Mutating a nanobody against an actinomycete DoxX family protein

The starting design is a 113-residue nanobody that sits against a largely helical patch of a DoxX family protein from Actinomycetes. All structures and outcomes here are computed, not measured, with each effect reflecting how a prediction rates the interface. Residues are numbered sequentially along each chain, without an antibody scheme.

Target sequence: MSGARGDRSVLGTAGRAVLRTAARGLTGWLFVEAGYAVVKEPGGRVDLAAGTLGTLRKVVPLPADDEALVKANGAAQLVAGATLALGILPRTSAAVLAASLLPTSVAGHPYWRIDDPAKRAAQKLQFQKNMAMLGGLLFAVIE

Starting binder: DVQLQASGGGSVQAGGSLRLSCVASQNLSAFLAFGWYRQVPGSQRERVALIQDRGIIYAGSVEGRFTISRDNAKNSIYLQMNNLKPEDSAVYYCRASNDGLYWGQGTQVTVSS

Predicted starting complex, target first:
Amino acid sequence: MSGARGDRSVLGTAGRAVLRTAARGLTGWLFVEAGYAVVKEPGGRVDLAAGTLGTLRKVVPLPADDEALVKANGAAQLVAGATLALGILPRTSAAVLAASLLPTSVAGHPYWRIDDPAKRAAQKLQFQKNMAMLGGLLFAVIE
Amino acid sequence: DVQLQASGGGSVQAGGSLRLSCVASQNLSAFLAFGWYRQVPGSQRERVALIQDRGIIYAGSVEGRFTISRDNAKNSIYLQMNNLKPEDSAVYYCRASNDGLYWGQGTQVTVSS
């Protein structure tokens, strides 16, 4: 067996294209839905973000309007999710989503600061799911 | 359905104190954060105080004078307002939040010079 049989023999060109399209569609679908929901009605996310945004303002010049920042992040996820799903600038789209997802996860799921064991465990799971998604986005960036 | 009932507003002289109360129809554990907001006619509502698991945030204009607190046994959120100024005159609203936002009815606070 040749040393060239490894990764290139598992799927043909058509199979890779189908899987790539499906991966972009599934990933984009999540961010389009999440981003749209945040833009339409940010809800309690504004409150969850308040502490993290206050900390970020110490090192980055951000506007004082927490709601506007939360909506802007949601809009970025909506647009980049859609462009990723359509295959438009997919590496750039994935990078924008990754850059948005990390601070969103820290603001929304800060499990390390929660004392209640049940709340902590639930938030840790959500944070871990987001980190797995971040890993997938990083793969899309380097593809 | 979430219902919040705010009360405790009234008229006081400058330097006086008021305590606002907000009673929730559900256990407070159902929510991630609670806040007090105020609105002067013709302006948007501004956040006065917010209490959540990570701590408390106050608007700069009220820091040191206002105190937000919660009593889980009474399903109640309070705003103790001390050293009131005429600029504090507004309609005050309590808010609870989780995935959604839930507002109480306003209670008028009027501070005379």

The binder surrounds target D47: R95 of CDR3 forms a salt bridge with it, S97 donates a hydrogen bond, and A33 and L50 rest against it. Binder L32, I57 and L101 cover target L48, A50 and G43–G44, respectively, while framework R47 pairs with target D66. In CDR2, D53 pairs with target K119, and R54 bonds to the backbone of target A107 while lying against P110 and the like-charged R113. This design is the initial running best, and all mutations are in the binder.

R95Y+G100L, in CDR3, is predicted to give a worse binder. R95 supplies the salt bridge to target D47, which neutral tyrosine cannot replace, while G100 only grazes target G44. The mutant has no reliable pose, so lost charge pairing is a plausible cause but remains an inference.

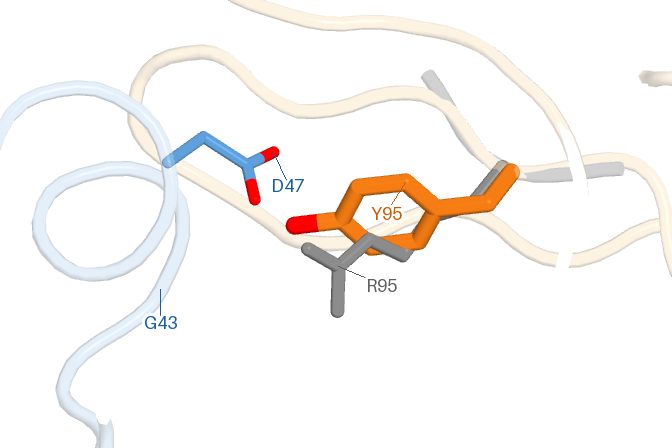
R95Y, overlaid on the earlier pose near target G43 and D47, with the old side chain gray, the new one orange and target residues blue. Throughout, dashed lines are the polar contacts of just the one model drawn; some don't hold up in repeat predictions, and the text doesn't count them.

The S97N+D99M form of the binder is expected to grip the target less tightly. In the running best, S97 hydrogen-bonds to target D47 and its CDR3 neighbor D99 brushes target G44. The mutant cannot be placed with confidence; asparagine may be too long to reproduce the serine's bond.

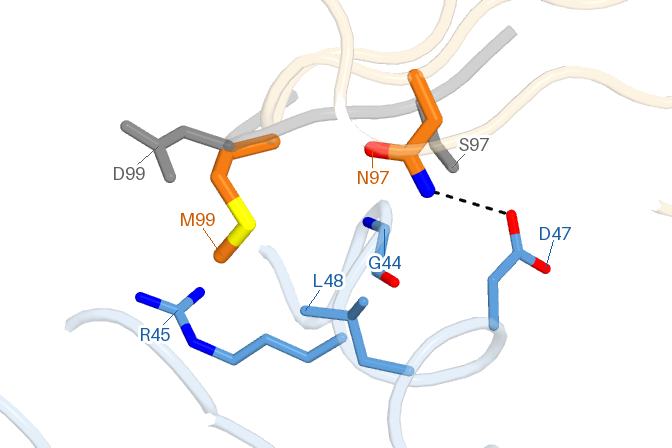
S97N+D99M beside target G44, R45, D47 and L48.

What L32A+L50R produces in the model is weaker binding. L32 of CDR1 ordinarily lies against target L48, and L50 of CDR2 against target D47. No dependable pose emerges. Alanine offers less surface to cover L48, and arginine, although complementary to D47 in charge, may not fit beside it.

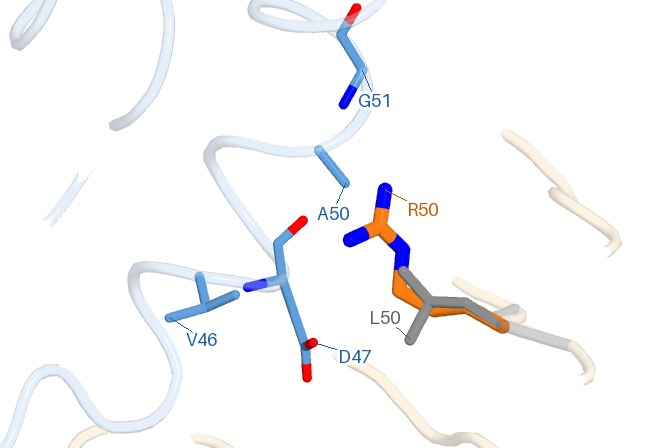
L50R, overlaid on the earlier pose, with target V46, D47, A50 and G51.

The binder bearing F34L+Q52E is predicted to engage the target less tightly than the running best does. F34 of CDR1 has no lasting target contact, and Q52 of CDR2 skims target D47, L48 and G51. The mutant's placement is uncertain. Glutamate could repel D47, or the smaller residue at 34 could unsettle the nanobody's own fold.

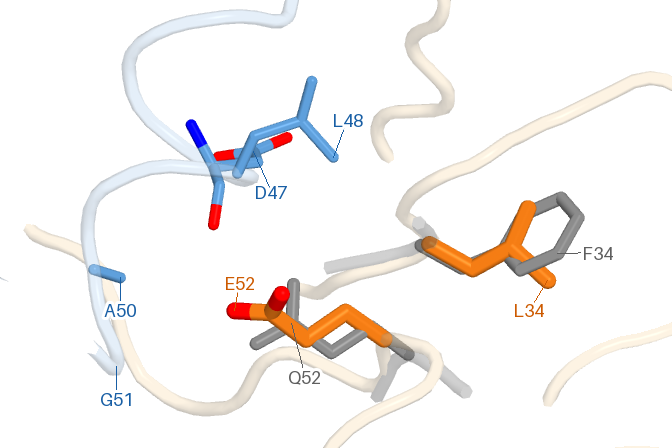
F34L+Q52E, overlaid on the earlier pose, with target D47, L48, A50 and G51.

L50I+G100L renders the modelled binder less sticky toward the target, again without a trustworthy pose. Isoleucine branches nearer the backbone than leucine and may sit less well against target D47. G100L, near target G44, also appears in an earlier weakened mutant and could be responsible instead.

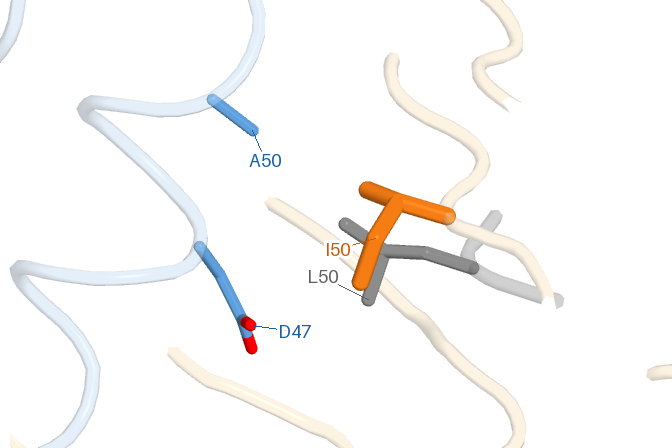
L50I next to target D47 and A50.

The computed verdict on G55L+G100D is greatly improved binding. G55 of CDR2 has no persistent contact, whereas leucine reaches target G51 and R113, plausibly filling vacant space with nonpolar surface. D100, like the glycine, only grazes target G44, but binder S97 now settles against G44 and D99 forms a backbone-to-backbone hydrogen bond with it. Binder R54 also loses its like-charge encounter with target R113. Both mutations enter the running best.

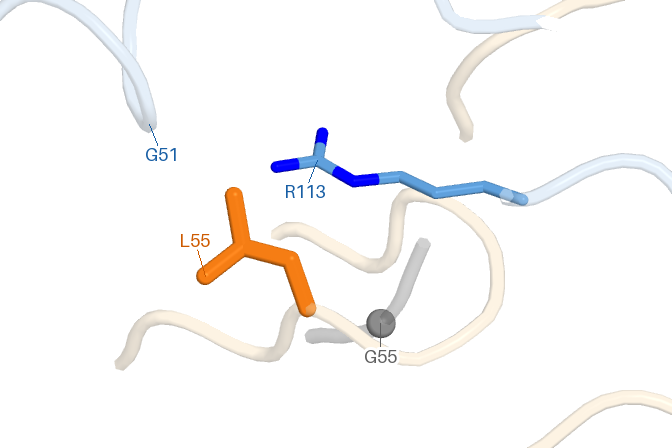
G55L with target G51 and R113.

F31V+I57T probably makes a much worse binder. The backbone of F31, in CDR1, hydrogen-bonds to target K119, and I57 of CDR2 covers target A50; neither replacement keeps a stable contact. Threonine is shorter and more polar than isoleucine, and so probably a poorer partner for alanine. A new salt bridge from binder R47 to target D47 does not compensate.

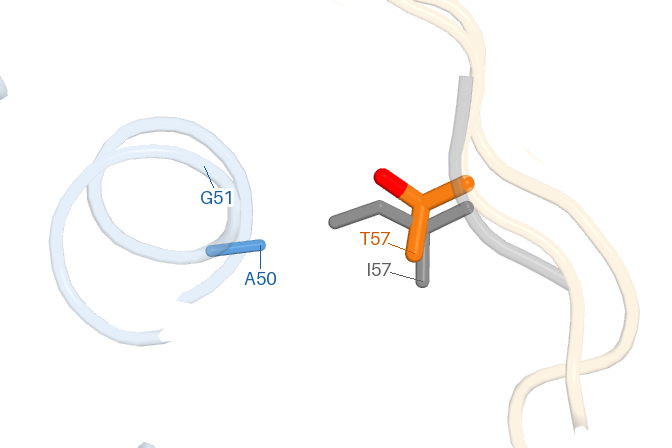
I57T near target A50 and G51.

The L55I+R95M form is predicted to grip the target far less tightly. It reshapes the side chain lying on target G51 and R113 and removes the charge that pairs with target D47, leaving no credible pose. Both neutral replacements for R95 accompany losses, suggesting that its charge matters, though neither is tested alone.

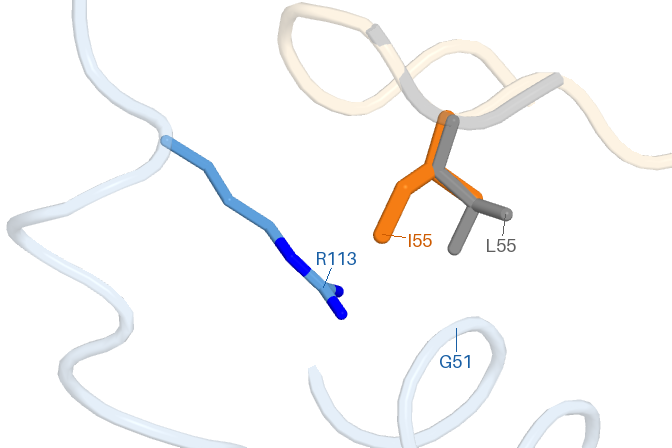
L55I alongside target G51 and R113.

S29P+L101T is expected to produce weaker binding. S29 of CDR1 rests on target D116, whereas proline only skirts target K119. In CDR3, threonine exchanges some of leucine's packing for hydrogen bonds to the backbone of target G43 and G44, and binder R54 gains contact with target D115. These gains do not explain the decline, which may stem from proline constraining CDR1.

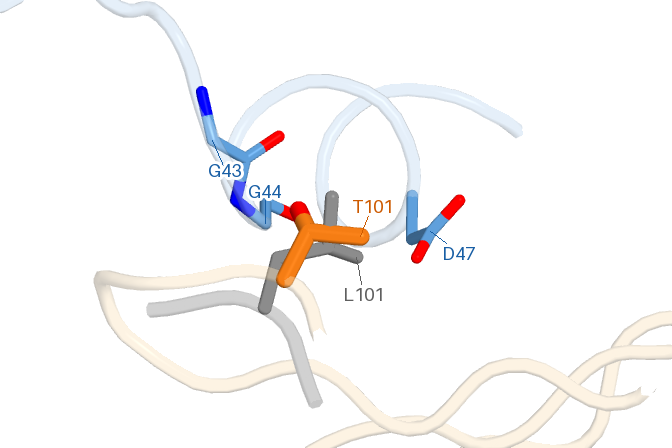
L101T with target G43, G44 and D47.

With L55G+D99R, the modelled binder engages the target less tightly than the running best does. Restoring glycine removes the packing against target G51 and R113. R99 keeps the backbone bond to target G44 but brings a positive charge close to target R45. Lost packing and repulsion could both contribute.

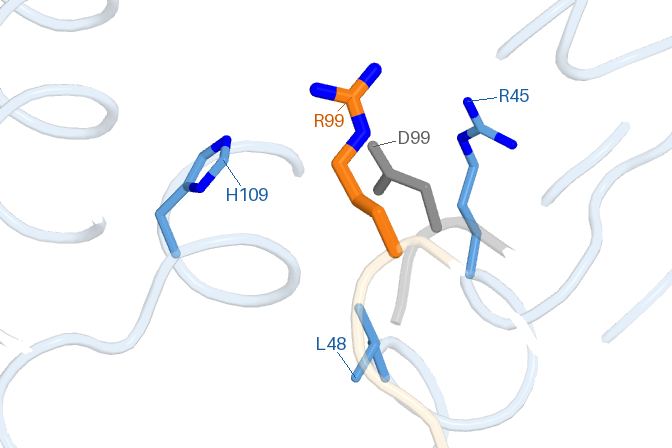
D99R near target R45, L48 and H109.

L50V+S97R is predicted to leave the binder far less sticky toward the target. L50 and S97 both touch target D47, with the serine hydrogen-bonding to it and also meeting target G44. The mutant finds no convincing pose. Valine may fall short of D47, while arginine is probably too large for the serine's space, whatever its charge.

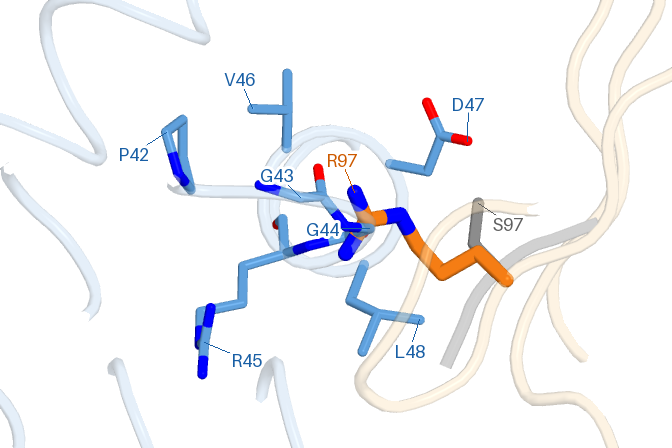
S97R, overlaid on the earlier pose, with target residues P42 through L48.

The predicted verdict on I57L+D100G is reduced binding. Leucine still covers target A50, and glycine grazes target G44 much as aspartate does. However, binder S97 and D99 lose the contacts with G44 that first appeared alongside D100. This suggests that D100 helps shape CDR3, although I57L may share the blame.

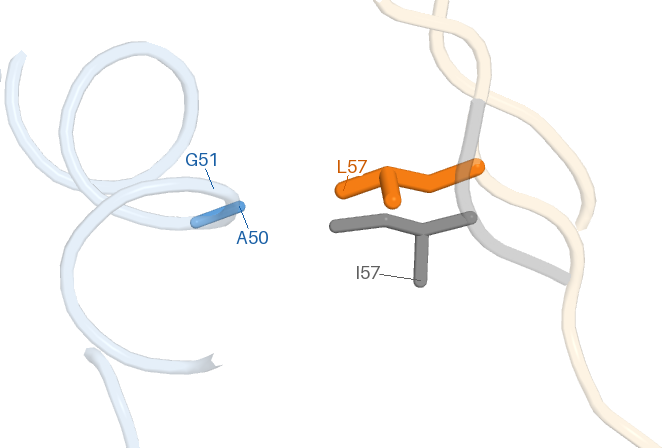
I57L beside target A50 and G51.

L28Y+D53W is probably a much better binder. Neither residue at CDR1 position 28 holds a target contact. In CDR2, D53 by now only lies against target R113, whereas tryptophan spans R113, I114 and K119, its broad ring plausibly suiting their long hydrocarbon portions. Binder Q52 and R54 gain hydrogen bonds to the backbone of target A107 and W112, respectively, and D99 meets target R45, though binder R47 loses its salt bridge to target D66. The pair is carried into the running best, with the individual contributions unresolved.

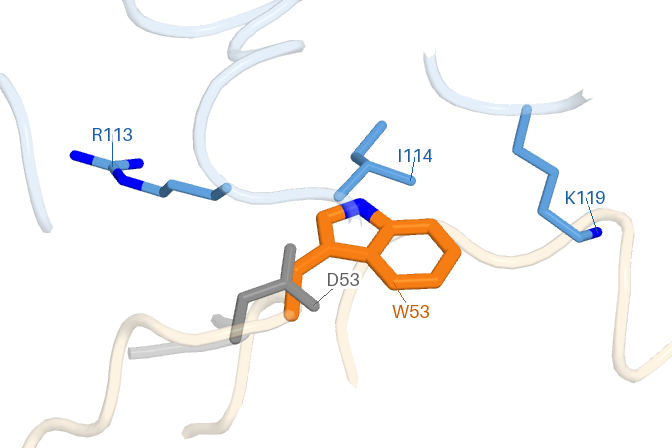
D53W with target R113, I114 and K119.

The R54F+D100N form of the binder grips the target far less tightly in the prediction. In the running best, R54 bonds to the backbone of target W112, leans on R113 and forms a salt bridge with D115, while binder D100 has a backbone bond to target G44. The mutant's pose is unresolved. Phenylalanine can supply neither of arginine's polar interactions, making it the likelier cause.

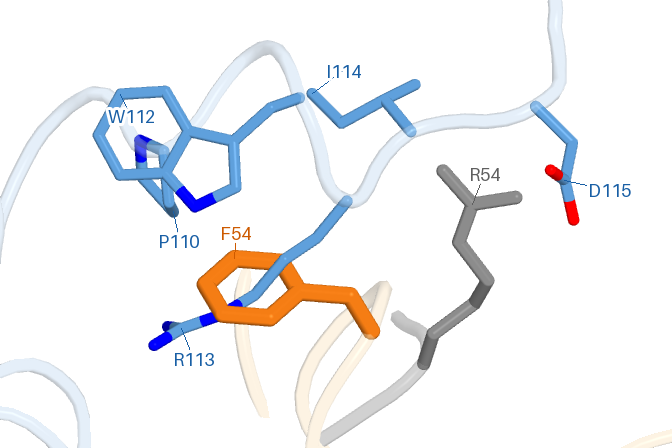
R54F, overlaid on the earlier pose, with target P110, W112, R113, I114 and D115.

What L32R+L101G is computed to produce is tighter binding. Arginine preserves leucine's contact with target L48 and adds a hydrogen bond to the backbone of target G108, a job suited to its long stem and polar tip. Glycine gives up most of the contact with target G43 and G44, perhaps making room for binder R95, which now bonds to the G43 backbone. Binder Q52 gains a bond to the backbone of target L48, and R54 packs against target D115. Although binder S97 loses packing against target D47 and D100 its bond to target G44, this mutant becomes the running best.

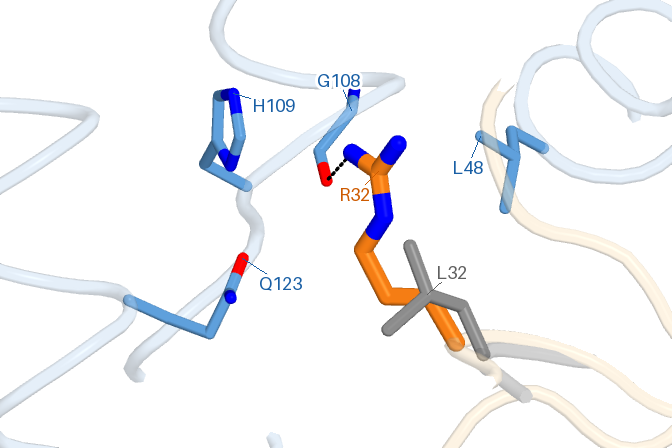
L32R with target L48, G108, H109 and Q123.

The binder bearing R54P+D99Y is expected to engage the target much less tightly than the running best does. Proline loses arginine's hold on target W112, R113 and D115. Binder Q52 also loses its bonds to the target backbone, and W53 leaves target R113, suggesting a wider disturbance of CDR2. Y99 keeps the bond to target G44 and trades contacts with R45 for packing on L48 and a hydrogen bond to H109, evidently too little to compensate.

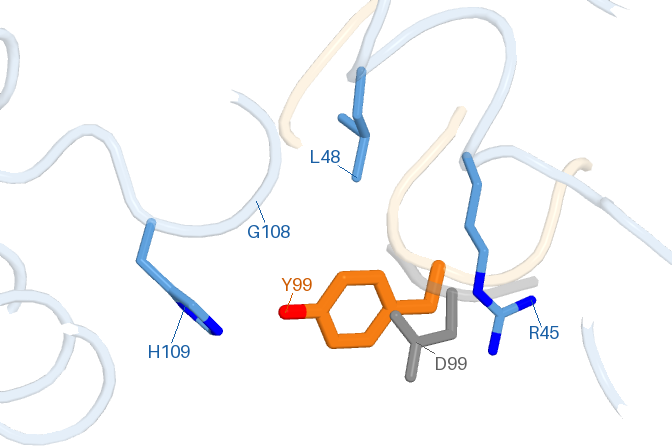
D99Y with target R45, L48, G108 and H109.

The best design overall carries L28Y+L32R+D53W+G55L+G100D+L101G. It has a confidently modelled interface and is predicted to bind far better than the starting design.

Final binder: DVQLQASGGGSVQAGGSLRLSCVASQNYSAFRAFGWYRQVPGSQRERVALIQWRLIIYAGSVEGRFTISRDNAKNSIYLQMNNLKPEDSAVYYCRASNDDGYWGQGTQVTVSS

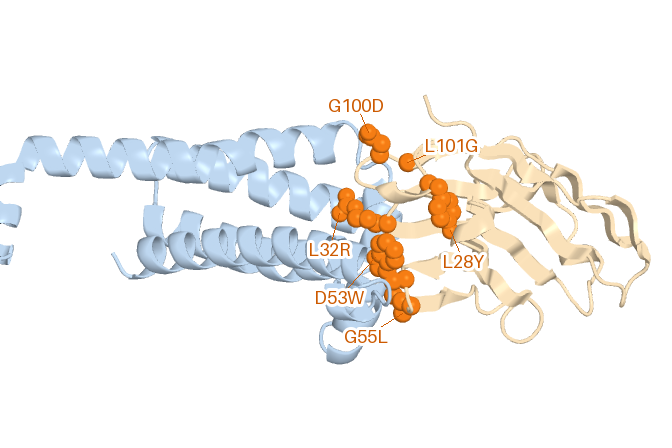
The whole final complex, with the target pale blue, the binder pale orange and side chains that differ from the start as orange spheres.

Because mutations come in pairs, preferences at single positions remain inferences. The predictions favor a binder that surrounds target D47 with a positive R95, a small hydrogen-bonding S97 and leucine at 50, supported in the final model by framework Y37 and R47. Nearby, they favor isoleucine at 57 against target A50, and a long hydrogen-bond donor at 32 that crosses target L48 to reach G108. Binder D99 bonds to target G44 and R45 through backbone atoms, with aspartate at 100 and glycine at 101 apparently suiting that loop. Along target W112–D115, the favored CDR2 offers a broad aromatic at 53, arginine at 54 and leucine at 55, while Q52 bonds to the backbone of target L48 and A107.

The predictions argue against neutralizing binder R95, enlarging S97, replacing L50 or R54, or shortening I57. They also disfavor placing like charges together, as with glutamate at binder 52 near target D47 or arginine at binder 99 near target R45.